# Binder mutations against a VapC45 PIN-like domain

The target is a VapC45 PIN-like domain-containing protein from Pseudonocardiaceae: MKNLPSSPKNTESASKPSEPPHACSWAAPPEFYLDENAVTRSVRRFLTNLGYTCHTPPEVFGTRAESLGAADTEWLGRIAGTGWVVLNRDAKIMERPDELAAYRSAKVHMFYLPGEATRDLLLHLVETNLTNIITLSADRTPDVWKITRHGVERFVVRKRRR

The starting design is a 74-residue minibinder: QGVDAEPLIAHIRSGAEPDAKKIVEENLKKYERVAKRYKEALEKGNVSDNVIELLLQAAEAARQYKYVLDVVNA

In silico complex, binder last:
């Protein structure tokens, strides 16, 4: 909810200082956002054991009860501007206009795991692709990726060409 | 890749973002934590060697942030 690094104070000096280097947080280790019900506790624990911060829906909404059943537009709005790296399984966000608009406004990197993967496969995919996930999430321009047995690939959406 | 110290030093000195130094201090701690955890995980065999590059990147980022703080605190 609070977005420290990306929200400059109203510092309106005569010098008109330069903008921050990018829209997400400055060169920090990525912080992840994930729903354990979608990507499992094993994935979260793997990341936290390596020292990464993982944010979850109960944290973002205040309670587990408030987070259950939250629409994708709601949680995307709450994490907007954080620069967090989203791990998710439901790519339908990219097919629905209001959810796609919410995603674009949120300015977050998004990585999709396979929707029908077993718990063990999900962990294996994150573990074996972690270097790629970290490297791609360092790009200042947020993008959408899918994680497969063959690596991390750009998720094809209608928004732009690089 | 990683931290680019000179633009960050200039950004801190510009005063455009009053919290910038505190953010660098927090990010230094985060990179030190990640680097330590990768090192421990590699030593225990709990991760594959493909994460050695991540360890090196985190350690280099920590060194660069420490350099930034040394410069701006001088």
């Amino acid at each position: 909810m609070k977005n420290l690094p990306s929200s400059p104070k109203n510092t309106e000096s005569a010098s008109k200082p330069s903008e921050p280097p990018h829209a997400c947080s400055w060169a920090a280790p990525p912080e992840f956002y994930l729903d354990e019900n979608a990507v499992t506790r094993s994935v979260r624990r793997f990341l936290t054991n390596l020292g990464y911060t993982c944010h979850t829906p109960p944290e973002v909404f205040g309670t587990r009860a408030e987070s259950l059943g939250a629409a994708d537009t709601e949680w995307l709005g709450r994490i907007a501007g954080t620069g967090w790296v989203v791990l998710n399984r439901d790519a339908k966000i990219m097919e629905r206009p209001d959810e796609l608009a919410a995603y674009r406004s949120a300015k977050v990197h998004m990585f999709y795991l396979p929707g029908e993967a077993t718990r063990d496969l999900l962990l294996h995919l994150v573990e074996t692709n972690l270097t790629n996930i970290i490297t791609l999430s360092a790009d200042r321009t947020p993008d959408v990726w899918k994680i497969t047995r063959h690596g991390v690939e750009r998720f094809v959406v209608r928004k732009r060409r690089r | 890749q990683g931290v680019d110290a000179e633009p960050l030093i200039a950004h801190i000195r510009s005063g455009a973002e009053p919290d910038a130094k505190k953010i660098v201090e927090e990010n230094l701690k985060k990179y030190e934590r990640v680097a330590k955890r990768y090192k421990e995980a590699l030593e225990k065999g709990n991760v594959s060697d493909n994460v050695i590059e991540l360890l090196l990147q985190a350690a280099e980022a920590a060194r660069q942030y420490k350099y930034v703080l040394d410069v701006v605190n001088a």

The target site combines a loop bearing Trp26, Ala27, Ala28 and Pro29, the strand residue Glu31, and a largely hydrophobic surface including Phe46, Leu50, Tyr52, Leu130 and Ile134.

All structures and outcomes here are computed, not measured. Each step mutates the binder and compares it with the parent, the best design so far.

## Step 1

In what direction, if any, would Val3 to Met (loop) and His11 to Thr (helix 1) move binding?

Result: Predicted binding stays put. Position 3 only grazes the target either way. His11 rests against target Trp26, which the smaller threonine scarcely reaches, so this contact appears dispensable. The parent stays.

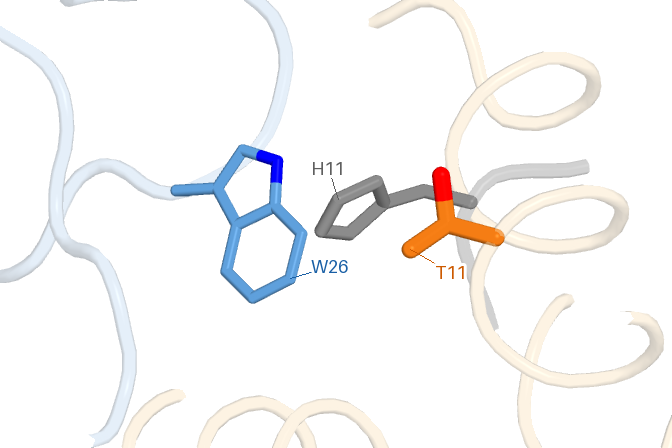
His11 to Thr near target Trp26, with the parent laid onto the new pose (old side chain gray, new orange, target blue). Dashes in these pictures mark polar contacts in a single prediction; a bond that most other predictions lack is treated as absent in the text.

## Step 2

Do Arg33 to His (helix 2) and Leu54 to Met (helix 3) make the binder stickier?

Result: No, it is predicted to be far less sticky. Histidine loses the arginine's hydrogen bond to the target's Gly51 backbone. Methionine keeps target Leu130 and Thr131 but misses Ile134, which branched leucine reaches. The pose shifts, and binder Arg37 and Asn50 lose hydrogen bonds. Either mutation could be responsible, and both are dropped.

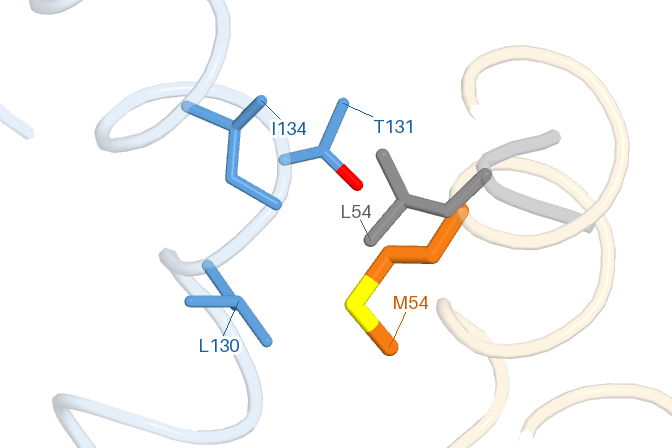
Leu54 to Met beside target Leu130, Thr131 and Ile134.

## Step 3

Do Ala20 to Ile and Asn27 to Asp, both in helix 2, improve complementarity?

Result: No, modelled binding worsens sharply. Position 20 leaves target Trp26, as do binder His11, Glu17 and Ile23, and position 27 now only brushes target Ala28. Isoleucine may be too bulky, or aspartate's charge may suit this nonpolar loop poorly. Neither is kept.

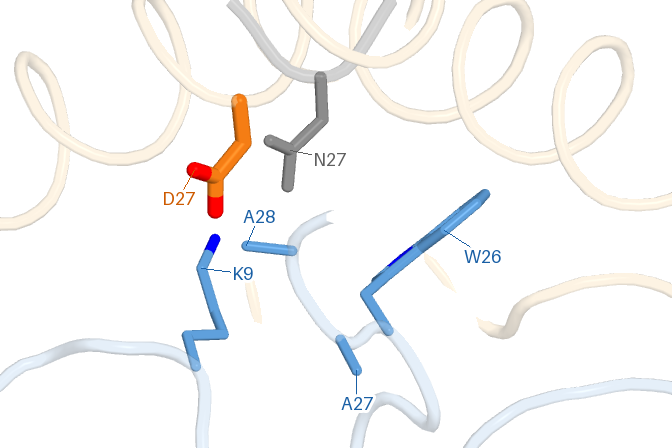
Asn27 to Asp near target Trp26, Ala27 and Ala28.

## Step 4

Do Tyr31 to Met (helix 2) and Tyr65 to Trp (helix 3) disrupt association?

Result: Yes, predicted association is severely disrupted. Methionine touches only target Pro29, where Tyr31 covered Ala27 through Pro29. Tryptophan lies against target Ala27 and Ala28, but both tyrosines' hydrogen bonds to this loop's backbone disappear. Binder Glu17, Ala20 and Ile23 also leave target Trp26. The pair is discarded.

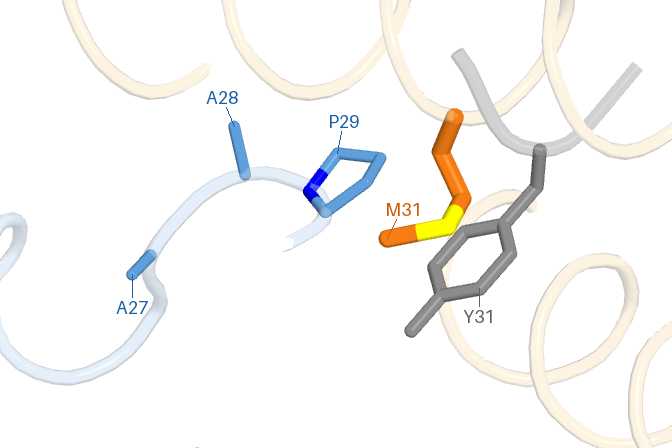
Tyr31 to Met beside target Ala27, Ala28 and Pro29.

## Step 5

Should Tyr31 to Ala be avoided?

Result: Not necessarily; it is predicted to be neutral. Alanine keeps only target Pro29, losing the ring's other packing and its hydrogen bond to the Ala28 backbone. Binder Glu17 and Ala20 slip off target Trp26 too. The contacts do not explain why this costs so little. The parent stays.

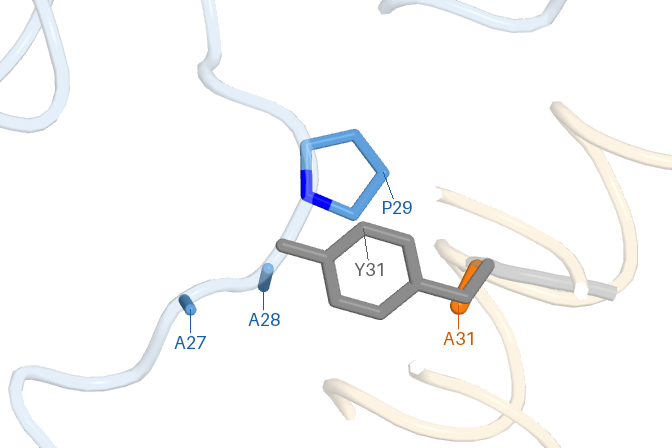
Tyr31 to Ala beside target Ala27, Ala28 and Pro29.

## Step 6

What is the likely effect of Lys30 to Arg in helix 2?

Result: Likely a gain in predicted binding. Arginine retains lysine's salt bridge with target Glu31 and packing on Pro29, while adding packing on Glu31 and a hydrogen bond to the Pro29 backbone. Its broad guanidinium group probably helps by serving two partners at once. This becomes the parent.

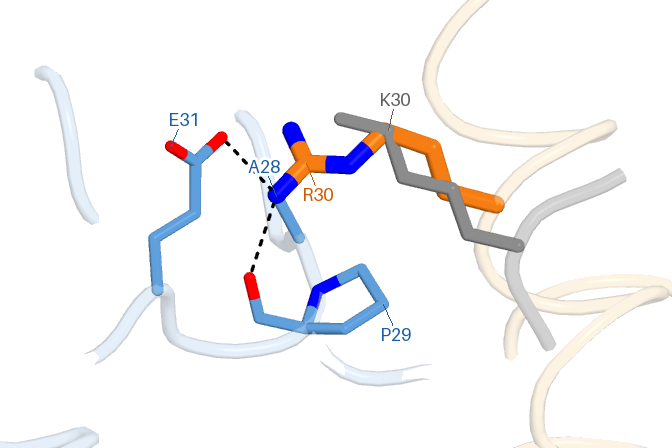
Lys30 to Arg near target Pro29 and Glu31.

## Step 7

In what direction, if any, would Arg30 to Asp move binding?

Result: Steeply downward, in the prediction. No reliable pose emerges, so new contacts cannot be read. A short, negative side chain would plausibly forfeit the salt bridge and repel target Glu31. Arg30 stays.

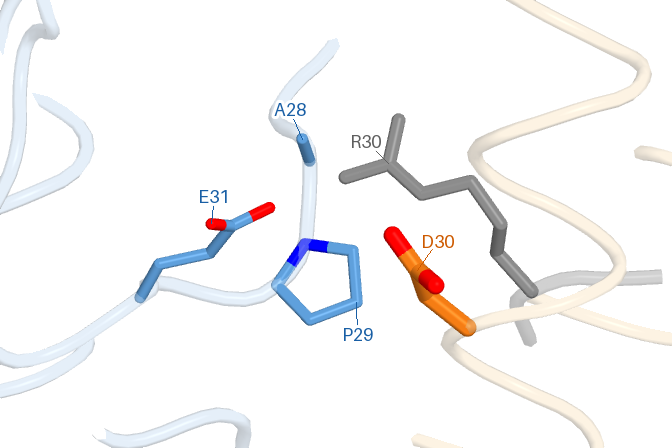
Arg30 to Asp near target Pro29 and Glu31.

## Step 8

Do Leu8 to Ile (helix 1) and Val47 to Ile (the loop after helix 2) make the binder stickier?

Result: Yes, it is predicted to be stickier. Position 8 stays against target Trp26. Position 47, one carbon larger, now reaches target Leu50 as well as Phe46, though binder Tyr65 loses packing on target Ala27. The extra hydrophobic contact may help, but neither mutation is tested alone. Both carry forward.

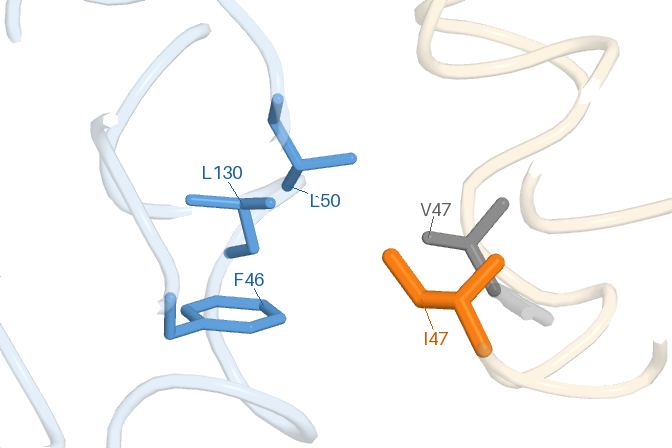
Val47 to Ile near target Phe46, Leu50 and Leu130.

## Step 9

Do Tyr38 to His (helix 2) and Val51 to Leu (helix 3) improve complementarity?

Result: No, computed binding is essentially unchanged. Histidine still packs against target Leu50 and Tyr52, but loses Leu130 and trades a hydrogen bond to Tyr52 for one to the Leu50 backbone. Leucine reaches target Leu50, whereas valine merely skimmed Leu130 and Thr131. Binder Asn50 gains hydrogen bonds while Ile47 loses its packing, so gains and losses may cancel. The parent stays.

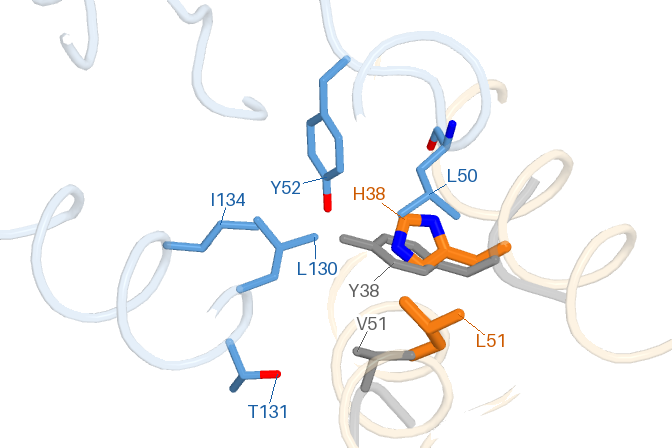
Tyr38 to His and Val51 to Leu near target Leu50, Tyr52 and Leu130.

## Step 10

Does Tyr31 to Phe disrupt association?

Result: No, predicted association is about the same. The ring still covers target Ala27, Ala28 and Pro29, suggesting that the lost hydroxyl and its hydrogen bond contribute little. Tyr31 stays.

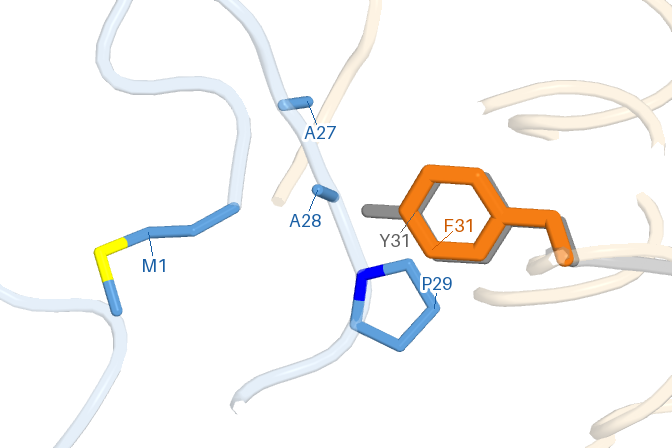
Tyr31 to Phe beside target Ala27, Ala28 and Pro29.

## Step 11

Should Arg30 to Glu together with Arg37 to Glu (helix 2) be avoided?

Result: Yes, predicted binding plunges, and no trustworthy pose is found. In the parent, Arg30 pairs with target Glu31, while Arg37 lies against target Leu50 and hydrogen-bonds to the Asn49 backbone. Charge reversal at position 30 could suffice, as in step 7, but position 37 may contribute. Neither is kept.

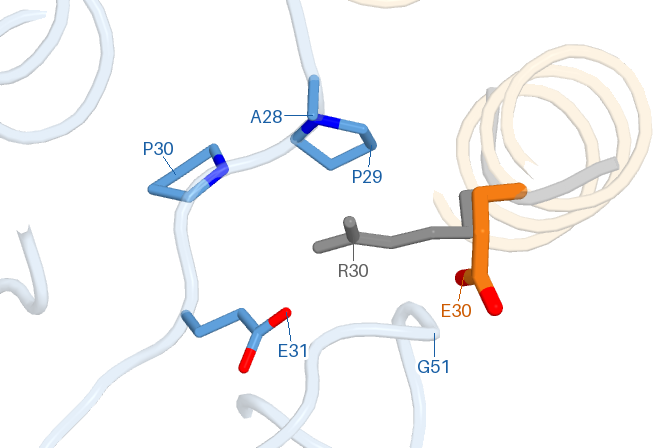
Arg30 to Glu, laid onto the parent's pose, near target Pro29 and Glu31.

## Step 12

What is the likely effect of Val34 to Phe in helix 2?

Result: Likely a large loss in predicted binding. Phenylalanine adds target Leu50 to valine's contacts with Pro29, Gly51 and Tyr52. However, the pose shifts, and binder Arg30 loses its salt bridge and hydrogen bond. The ring seems too large for this spot, gaining contact at a neighbour's expense. Val34 stays.

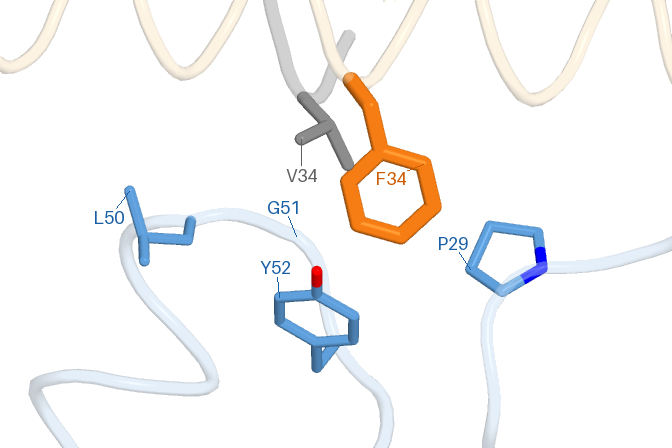
Val34 to Phe among target Pro29, Leu50, Gly51 and Tyr52.

## Step 13

In what direction, if any, would Tyr38 to Arg move binding?

Result: Far downward, as modelled. Tyrosine packs against target Leu50, Tyr52 and Leu130 and hydrogen-bonds to Tyr52, whereas arginine finds no stable contact. Binder Ile47 also leaves target Phe46. This hydrophobic patch probably suits a ring better than a flexible, charged chain. Tyr38 stays.

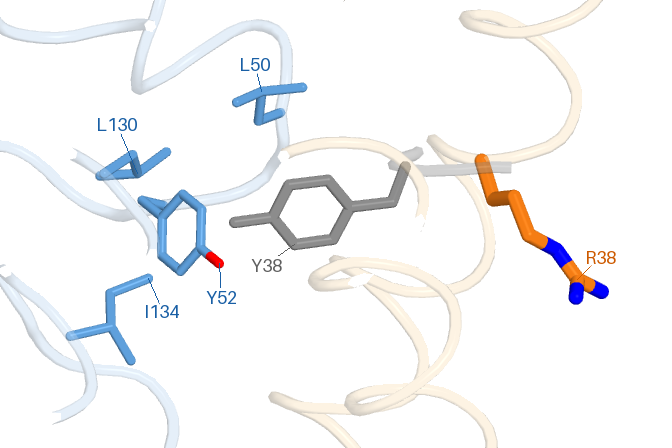
Tyr38 to Arg near target Leu50, Tyr52 and Leu130.

## Step 14

Does Tyr31 to Leu make the binder stickier?

Result: No, it is predicted to be less sticky. Leucine keeps target Ala28 and Pro29 but loses Ala27 and the hydrogen bond. Lost contact alone is a poor explanation, since alanine loses more and is neutral in an earlier parent. Tyr31 stays.

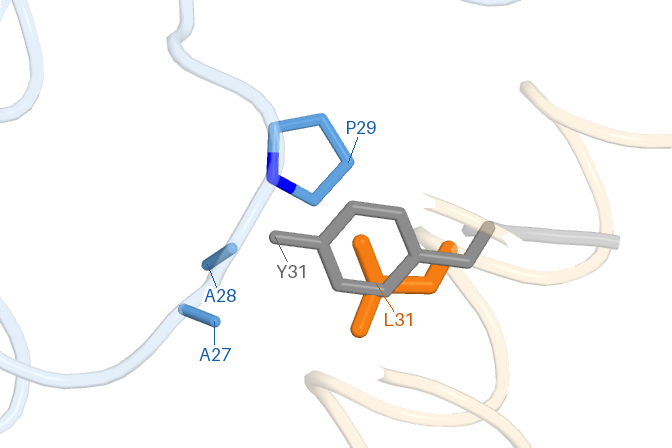
Tyr31 to Leu beside target Ala27, Ala28 and Pro29.

## Step 15

Does Tyr31 to Met, on its own, improve complementarity?

Result: No, computed binding worsens. Methionine touches target Ala27, Ala28 and Pro29 without a hydrogen bond, just as phenylalanine does, so contacts alone cannot explain their difference. Perhaps a large side chain fits here best when flat. The parent stays.

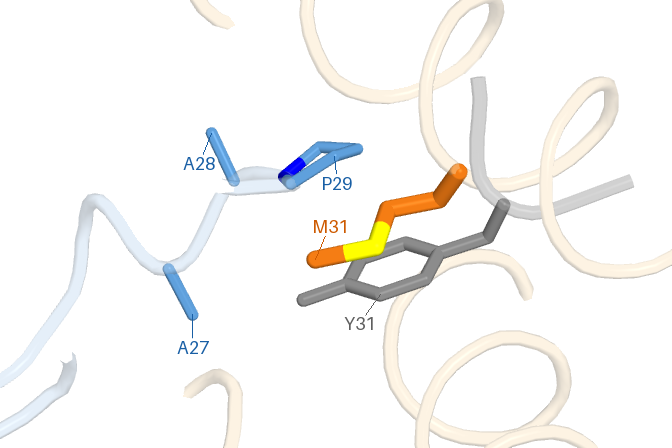
Tyr31 to Met beside target Ala27, Ala28 and Pro29.

## Step 16

Do Arg30 to Gln and Ala41 to Lys (helix 2) disrupt association?

Result: Yes, predicted association is badly disrupted. Glutamine keeps only the packing on target Pro29, losing the hydrogen bond and all contact with Glu31. Lysine settles against target Leu50, which alanine hardly reaches. Losing position 30's positive charge is the likelier cause, though it is not isolated here. Both are dropped.

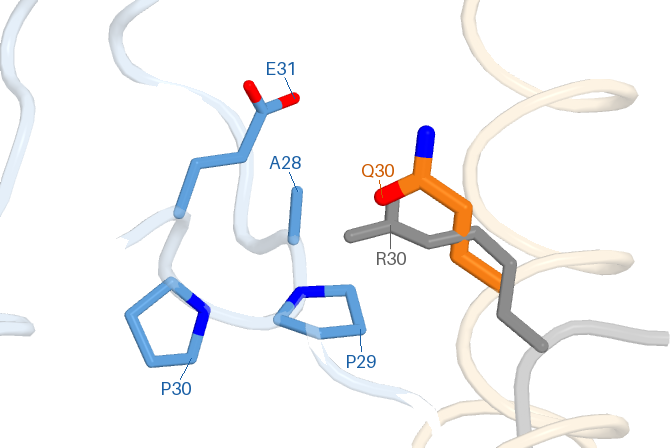
Arg30 to Gln near target Pro29 and Glu31.

## Step 17

Should Asn27 to Leu together with Arg37 to Gly be avoided?

Result: No, the pair boosts predicted binding. Leucine gives up asparagine's hydrogen bond to the target's Ala27 backbone, keeps Ala28 and adds Trp26, a natural partner for a hydrophobic side chain. Glycine loses the hydrogen bond to target Asn49 and only grazes Leu50. The new packing may explain the gain, though the two effects cannot be separated. Both are kept.

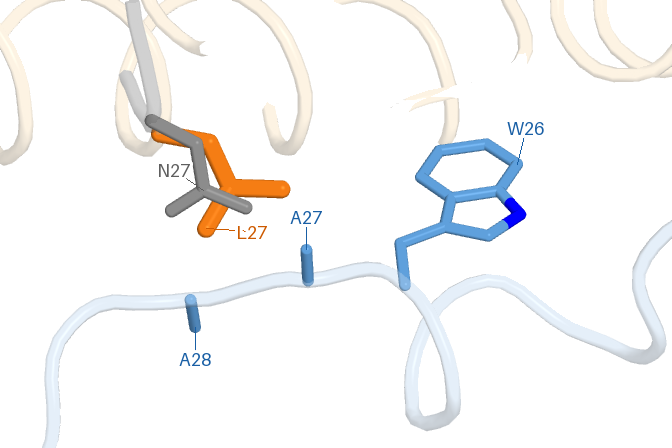
Asn27 to Leu beside target Trp26, Ala27 and Ala28.

## The best design

The best design overall comes from step 17: QGVDAEPIIAHIRSGAEPDAKKIVEELLKRYERVAKGYKEALEKGNISDNVIELLLQAAEAARQYKYVLDVVNA

It carries Leu8 to Ile, Asn27 to Leu, Lys30 to Arg, Arg37 to Gly and Val47 to Ile. It is predicted to bind far better than the start, with a confidently modelled interface.

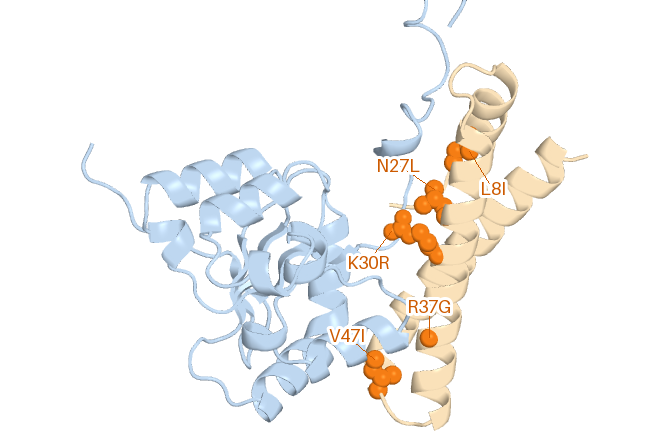
The final complex, with the target pale blue, the binder pale orange and side chains that differ from the start as orange spheres.

## What this target wants

The predictions favor arginine at binder position 30, engaging target Glu31 and the Pro29 backbone. Lysine does less well, and every variant lacking the positive charge does far worse.

They also favor nonpolar packing around target Trp26, supplied by binder residues including Ile8, Ala20, Ile23, Val24 and Leu27. The target's hydrophobic surface is covered by compact Val34, aromatic Tyr38, and branched Ile47 and Leu54. Position 31 accepts tyrosine, phenylalanine or, in the starting design, alanine, while Arg37 appears dispensable alongside Leu27.

The predictions argue against acids at position 30, leucine or methionine at 31, a bulky ring at 34 and arginine at 38.